# Side-chain replacements in an antibody Fv against a DUF2249 protein

The starting design was an antibody Fv modelled against a DUF2249 domain-containing protein from a Lysobacter species. All structures and outcomes here are predictions, and none was checked by experiment.

Target: MQENAMACGSRPDAPLDLRGLPAPVPMERALAAVERLGAGVDLELLTPQMPYPLIQLLGERGFAVAAERCADGTARLRVRRPAGR

Starting design: VH: QVHLVQSGSELKKPGASVKVSCKASGYNVRSLVIKWVRQAPGQGLEWMGWIDMDSGETAYAQGFTGRFVFSLDTSVDTAFLEISSLKTEDTGIYYCATPEFEEVGGIIRFLPHLSVWGRGTLVTVSS VL: QSVLTQPPSASGTPGQSVNISCSGSSSNIGAYAVYWYQQLPGTAPKLLIYRNDERPSGVPDRFSGSKSDTSASLAISGLRSEDEADYYCATSDRKTNMMLFGGGTKLTVL

Predicted complex (target, then binder):
Amino acid sequence: MQENAMACGSRPDAPLDLRGLPAPVPMERALAAVERLGAGVDLELLTPQMPYPLIQLLGERGFAVAAERCADGTARLRVRRPAGR
Amino acid sequence: QVHLVQSGSELKKPGASVKVSCKASGYNVRSLVIKWVRQAPGQGLEWMGWIDMDSGETAYAQGFTGRFVFSLDTSVDTAFLEISSLKTEDTGIYYCATPEFEEVGGIIRFLPHLSVWGRGTLVTVSS
Amino acid sequence: QSVLTQPPSASGTPGQSVNISCSGSSSNIGAYAVYWYQQLPGTAPKLLIYRNDERPSGVPDRFSGSKSDTSASLAISGLRSEDEADYYCATSDRKTNMMLFGGGTKLTVL
């Protein structure tokens, strides 16, 4: 219910902005930042396009990943390292 | 749901080439990442790499960066694996596989429990 | 390249329990979610366990997964003859950014 059509471009809390960067830089920087996340911590990423390979890799690694397409063709990802068992 | 249909068995001589196809059908097939897996006779599974059906971006695992090429034909939602300069050790079953993504309310999520595999393509290379 | 080590074989009788181990390192099992695949003779692999211990719909609860440190285990209770198959663990590897399979374990049900 907390969907906001403006979220992709209006009021992010300091996301990691990877837009405008050529491959493979967005993937490399995203992976480095995600690997530093503490348990239960969120990271937001802005990517040049919907990054299905990154989403798959992070999901396979066990991170919670949700992604939203932005009107300009970029994407916003929310990545969370799950808390321990 | 997504289904992956692979081309039929191939019998080749060393030095030839082969092109294995993996046709995707179902909902949102352009949002797939197609992974390729090799299994030599009596051996285990090996991840070869993947291709993004949306962008055409590829990645190859170590050991598969030379004679192995992934490609797409998006007009027929088909991924391909091409192996050139075939060797007898290329004999094996080649699988394509993909996870699914769910889109609800504009939000895309990875669904690891919905892993889909093709039935495999046997490639036999013998002199 | 990094390696996930499984025993090459395992066996049990109907009704028994067996465990299949998978040993890795801090760069794979120690860091990331573990998956298990079942491969029946002549068929494609089928996902049995994901995210260490979760089952897809349709997988019976006598299959369970766990991990500790750099090792993972698949437990099969109440063995049945149809469980005779090859079993593979898999996980991502930080060094290669690729998935790895274990060498596989052939389970025989006597």

Antibody residues are marked HC (heavy chain) or LC (light chain) and numbered sequentially along each chain; unmarked residues are the target's. The HC loops covered the helix from Tyr52 to Glu60, and CDR-H3 ran beside the strand containing Ala67. The LC met Glu35, Glu60 and Arg61. Each variant was built on the running best and compared with it.

## LC tyrosines 32 and 35 to phenylalanine

LC Tyr32 packed against and hydrogen-bonded to Glu35 and Arg61, as LC Tyr35 did with Glu60, bonding to its backbone. Replacing both was predicted to be neutral, and the starting design stayed. The rings still lay against Arg61 and Glu60, suggesting that the lost hydroxyls contributed little.

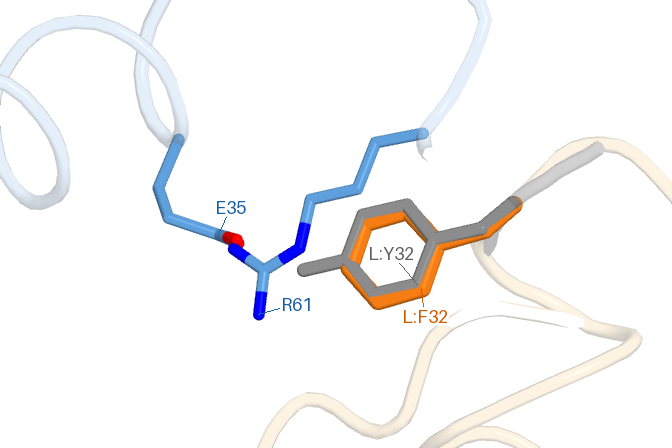
LC tyrosine 32 to phenylalanine near Glu35 and Arg61, with the old side chain gray, the new one orange and target residues blue. Throughout, dashed lines are the polar contacts of just the one model drawn; the text follows the consensus of the predictions, so the two can differ.

## HC isoleucine 108 and LC alanine 33 to asparagine

HC Ile108 packed against Met50 and Tyr52 and paired backbones with Ala67; LC Ala33 formed a backbone hydrogen bond with Arg61. The predicted effect was strongly negative, and the model could not place the variant reliably. A polar amide probably suited the hydrophobic Met50–Tyr52 patch poorly, although either replacement could have been responsible.

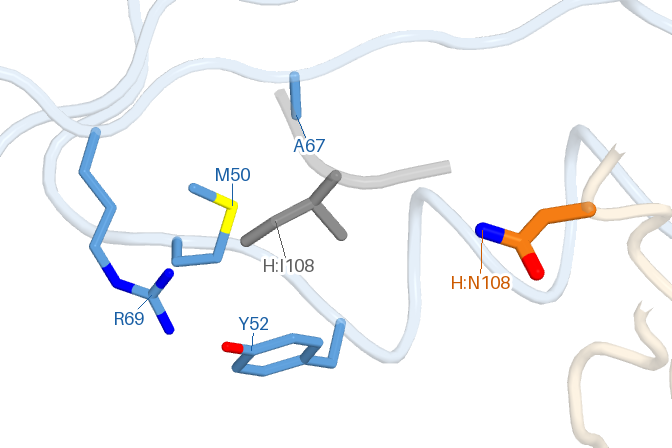
HC isoleucine 108 to asparagine, laid onto the earlier pose, with Met50, Tyr52, Ala67 and Arg69.

## HC serine 31 to aspartate, HC glycine 106 to leucine

HC Ser31 touched and hydrogen-bonded to Tyr52, while HC Gly106 only grazed the strand at Ala67–Arg69. This variant ranked worse. Yet HC Asp31 kept both contacts and added a salt bridge to Arg69, and HC Leu106 rested against Glu68. The contacts did not explain the decline; the loop may have needed glycine's backbone freedom.

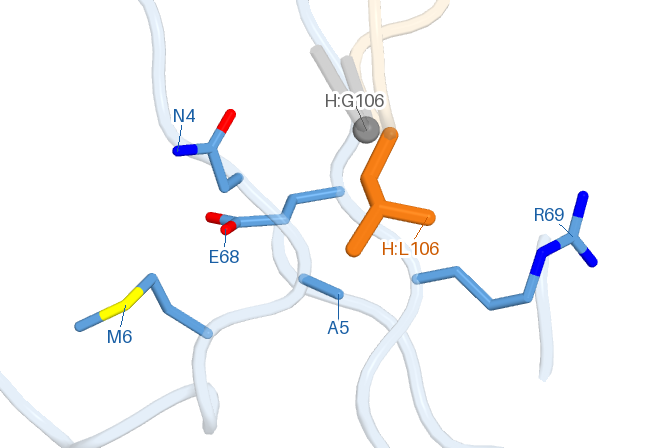
HC glycine 106 to leucine, with Glu68, Arg69 and Asn4–Met6.

## HC valine 33 to threonine, HC phenylalanine 101 to aspartate

HC Val33 lay against Tyr52, Pro53 and Gln56, and HC Phe101 against Tyr52 and Ile55. By the model, the variant was far less likely to bind. No dependable pose emerged. Both replacements brought polar groups to a largely hydrophobic surface, where shedding their water would presumably be costly.

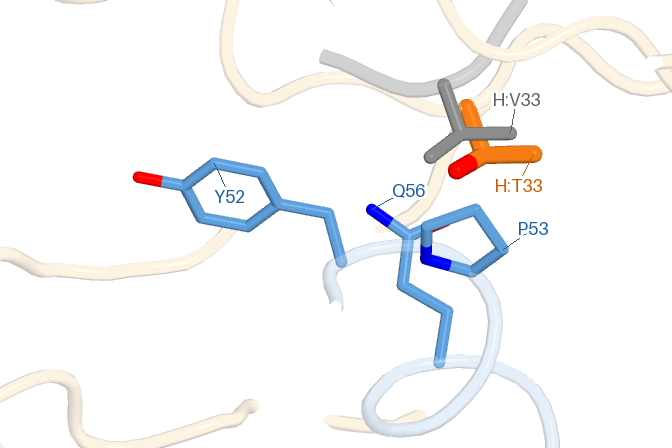
HC valine 33 to threonine, with Tyr52, Pro53 and Gln56.

## HC arginine 30 to lysine

HC Arg30, in CDR-H1, had no lasting contact with the target. Its replacement was predicted to be beneficial and became the running best. Lysine kept the positive charge and likewise stayed clear of the target, so the contacts left the gain unexplained.

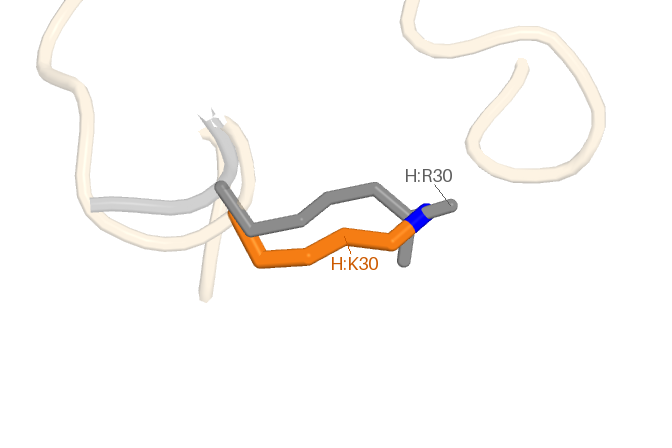
HC arginine 30 to lysine, with no target residue close enough to draw.

## HC phenylalanine 101 to leucine, LC aspartate 93 to tryptophan

HC Phe101 covered Tyr52 and Ile55, and the LC Asp93 backbone hydrogen-bonded to Arg61. The predicted effect was negative. Leucine kept both partners, but tryptophan made no consistent contact, and the pose shifted, separating HC Ser31 and HC Val33 from Tyr52. Either the smaller leucine or the bulky tryptophan could have unsettled the fit.

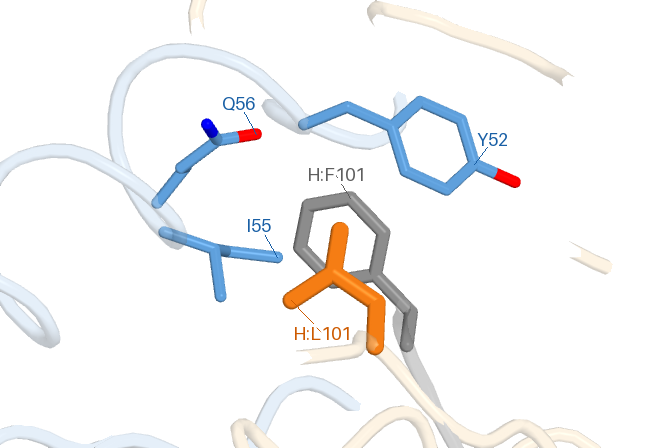
HC phenylalanine 101 to leucine, with Tyr52, Ile55 and Gln56.

## LC alanine 31 to arginine

LC Ala31 had no regular partner on the target. The variant ranked about the same and was not kept. The arginine formed a salt bridge with Glu35 but also approached Arg81, so repulsion may have offset the attraction.

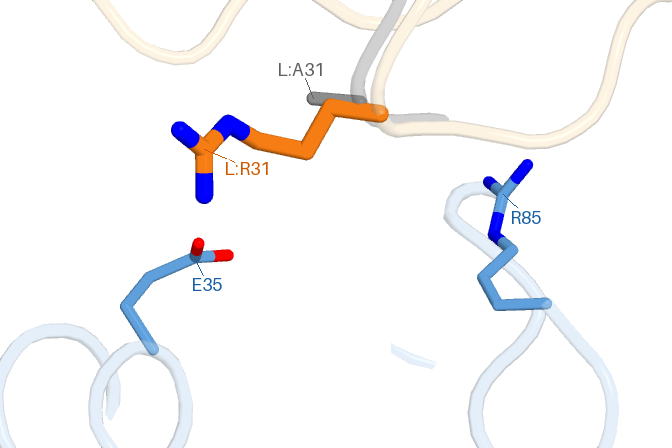
LC alanine 31 to arginine, with Glu35 and Arg85.

## HC threonine 58 to proline, HC leucine 114 to arginine

Neither HC Thr58 in CDR-H2 nor HC Leu114 in CDR-H3 consistently touched the target. The variant ranked better, and both replacements were carried forward. The new residues also lacked steady contacts, so any benefit was presumably indirect, perhaps through loop shape.

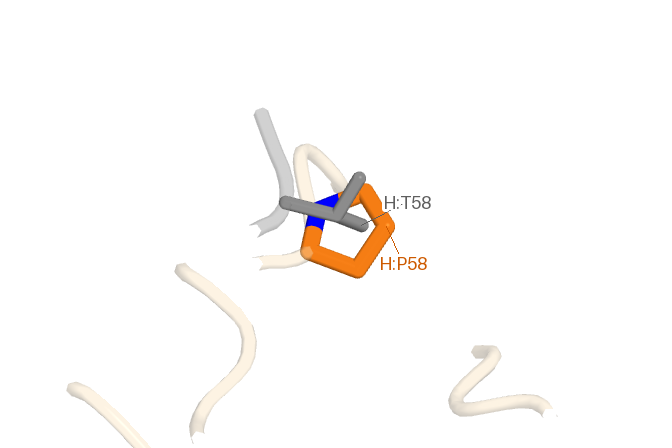
HC threonine 58 to proline, with no target residue within drawing range.

## HC isoleucine 108 to valine, LC alanine 33 to serine

HC Ile108 still engaged Met50, Tyr52 and the Ala67 backbone, and LC Ala33 the Arg61 backbone. The predicted effect was positive, making this the running best. Valine preserved all those HC contacts, whereas serine only brushed Glu60–Gly62. Arg69 gained a backbone hydrogen bond with HC Gly106 and a salt bridge with HC Glu103, while HC Val33 left Gln56. The shorter valine may have seated CDR-H3 closer to the strand, though its effect was not isolated.

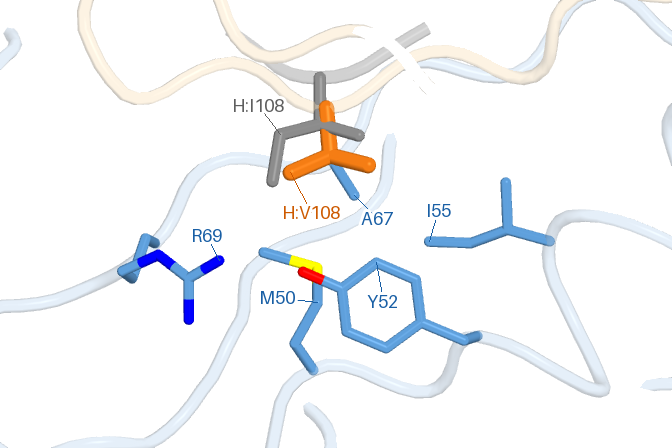
HC isoleucine 108 to valine, with Met50, Tyr52, Ile55, Ala67 and Arg69.

## HC aspartate 52 to serine, HC proline 99 to threonine

HC Asp52 rested on Pro53, and HC Pro99 on Gln56. The pair was predicted to be neutral and was set aside. Serine still reached Pro53, but threonine lost Gln56. Hydrogen bonds to Tyr52 and Gln56 disappeared while LC backbone bonds to Arg61 and Arg85 formed, plausibly an even trade.

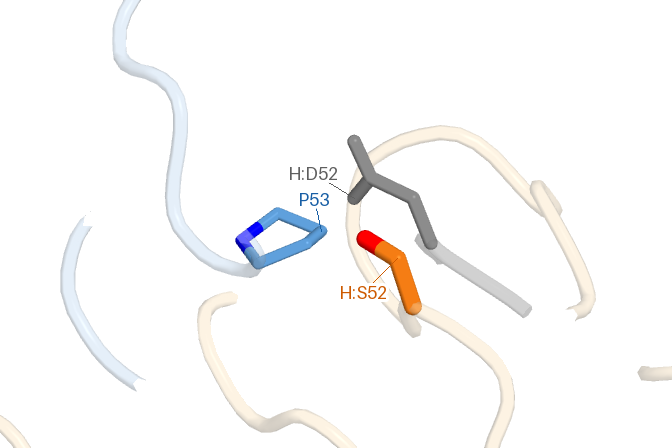
HC aspartate 52 to serine, with Pro53.

## HC serine 31 to methionine, LC arginine 94 to asparagine

HC Ser31 touched and hydrogen-bonded to Tyr52, and LC Arg94 formed a salt bridge with Glu35. The ranking was essentially unchanged, so the running best stood. Methionine kept only the packing on Tyr52, and asparagine merely skimmed Arg61. Neither lost polar interaction appeared essential.

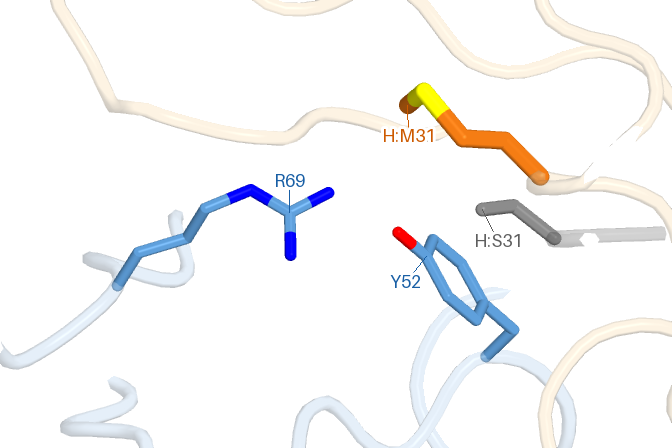
HC serine 31 to methionine, with Tyr52 and Arg69.

## HC aspartate 52 to glutamate, HC arginine 109 to proline

HC Asp52 sat against Pro53, while HC Arg109 lightly touched Val65 and Ala66. This variant was predicted to be severely deleterious. Glutamate still met Pro53 and proline remained marginal, but HC Trp50 lost Met27 and HC Phe101 lost Gln56. With new backbone bonds forming elsewhere, contacts alone hardly explained so large a drop. Proline may have strained CDR-H3, or the longer glutamate may have crowded its site.

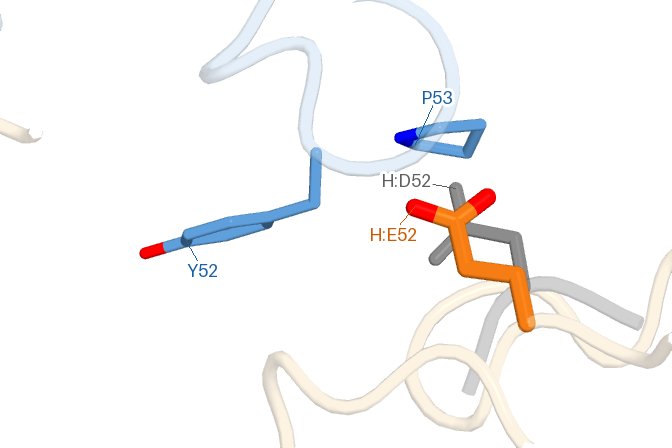
HC aspartate 52 to glutamate, with Tyr52 and Pro53.

## HC valine 108 to alanine, LC tyrosine 32 to phenylalanine

HC Val108 contacted Met50, Tyr52 and the Ala67 backbone; LC Tyr32 lay against Glu35 and Arg61 and hydrogen-bonded to Glu35. The model judged the variant less likely to bind. Alanine lost Tyr52, and phenylalanine lost Glu35. Because LC Phe32 had appeared in a neutral variant earlier, an underfilled hydrophobic patch at HC 108 was the likelier cause.

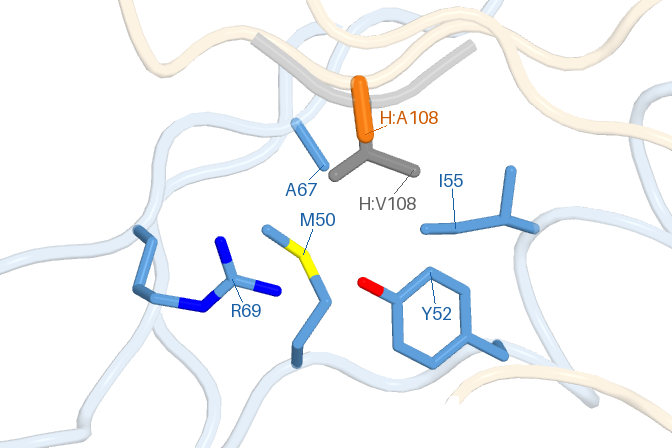
HC valine 108 to alanine, with Met50, Tyr52, Ile55, Ala67 and Arg69.

## HC tryptophan 50 to tyrosine, LC tyrosine 32 to glutamine

HC Trp50 spanned Met27 and Pro53, and LC Tyr32 spanned Glu35 and Arg61. Together the replacements ranked worse. The new tyrosine reached only Pro53 and the glutamine only Arg61. LC Ser92 also lost Arg61, and HC Lys35 its hydrogen bond to Gln56. Reduced aromatic surface at either site may have loosened the interface.

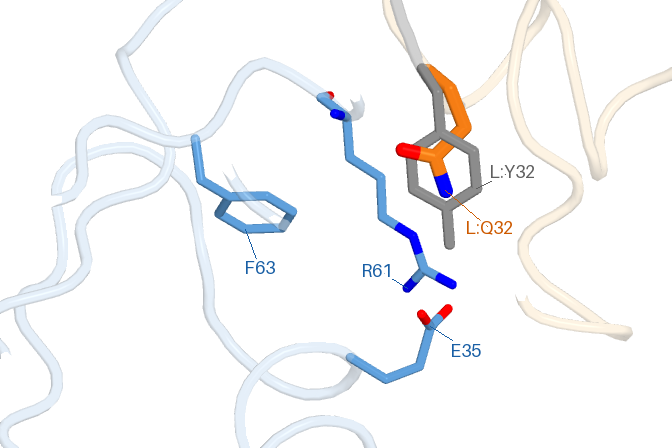
LC tyrosine 32 to glutamine, with Glu35, Arg61 and Phe63.

## LC alanine 31 to arginine in the updated design

LC Ala31 now lay at the fringe of Arg61. The replacement was predicted to be neutral and was not adopted. As before, the arginine paired with Glu35 while nearing Arg81, and the two effects may have cancelled.

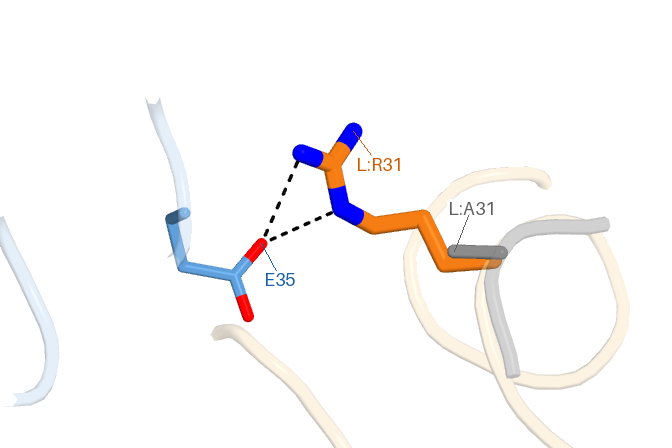
LC alanine 31 to arginine, with Glu35.

## The resulting design and the target's preferences

The overall best carried HC Lys30, HC Pro58, HC Val108, HC Arg114 and LC Ser33. It ranked far better than the start, with a confidently predicted interface.

Final design: VH: QVHLVQSGSELKKPGASVKVSCKASGYNVKSLVIKWVRQAPGQGLEWMGWIDMDSGEPAYAQGFTGRFVFSLDTSVDTAFLEISSLKTEDTGIYYCATPEFEEVGGIVRFLPHRSVWGRGTLVTVSS VL: QSVLTQPPSASGTPGQSVNISCSGSSSNIGAYSVYWYQQLPGTAPKLLIYRNDERPSGVPDRFSGSKSDTSASLAISGLRSEDEADYYCATSDRKTNMMLFGGGTKLTVL

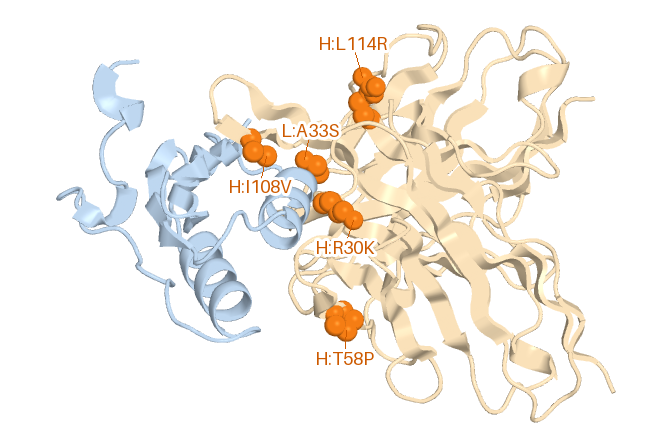
The final complex, with the target pale blue, the binder pale orange and side chains that differ from the start as orange spheres.

The predictions favored hydrophobic cover for Met50, Tyr52, Pro53 and Ile55: valine at HC 33, phenylalanine at HC 101, and a branched residue at HC 108, where valine featured in the best design. They also favored tryptophan at HC 50, reaching Met27, and glycine at HC 106, which joined HC 108 in pairing backbones with the strand. On the polar side, the best design set HC Lys35 against Gln56 and Glu60, HC Glu103 against Arg69, and LC Tyr32, LC Ser92 and LC Asp93 around Arg61. An aromatic ring at LC 32 seemed to matter more than its hydroxyl.

The predictions disfavored polar or undersized residues on the hydrophobic patch, bulk at HC 106 or LC 93, and HC Pro109 combined with HC Glu52, although all of this evidence came from paired replacements. Charged side chains added at the rim formed salt bridges but brought no predicted gain.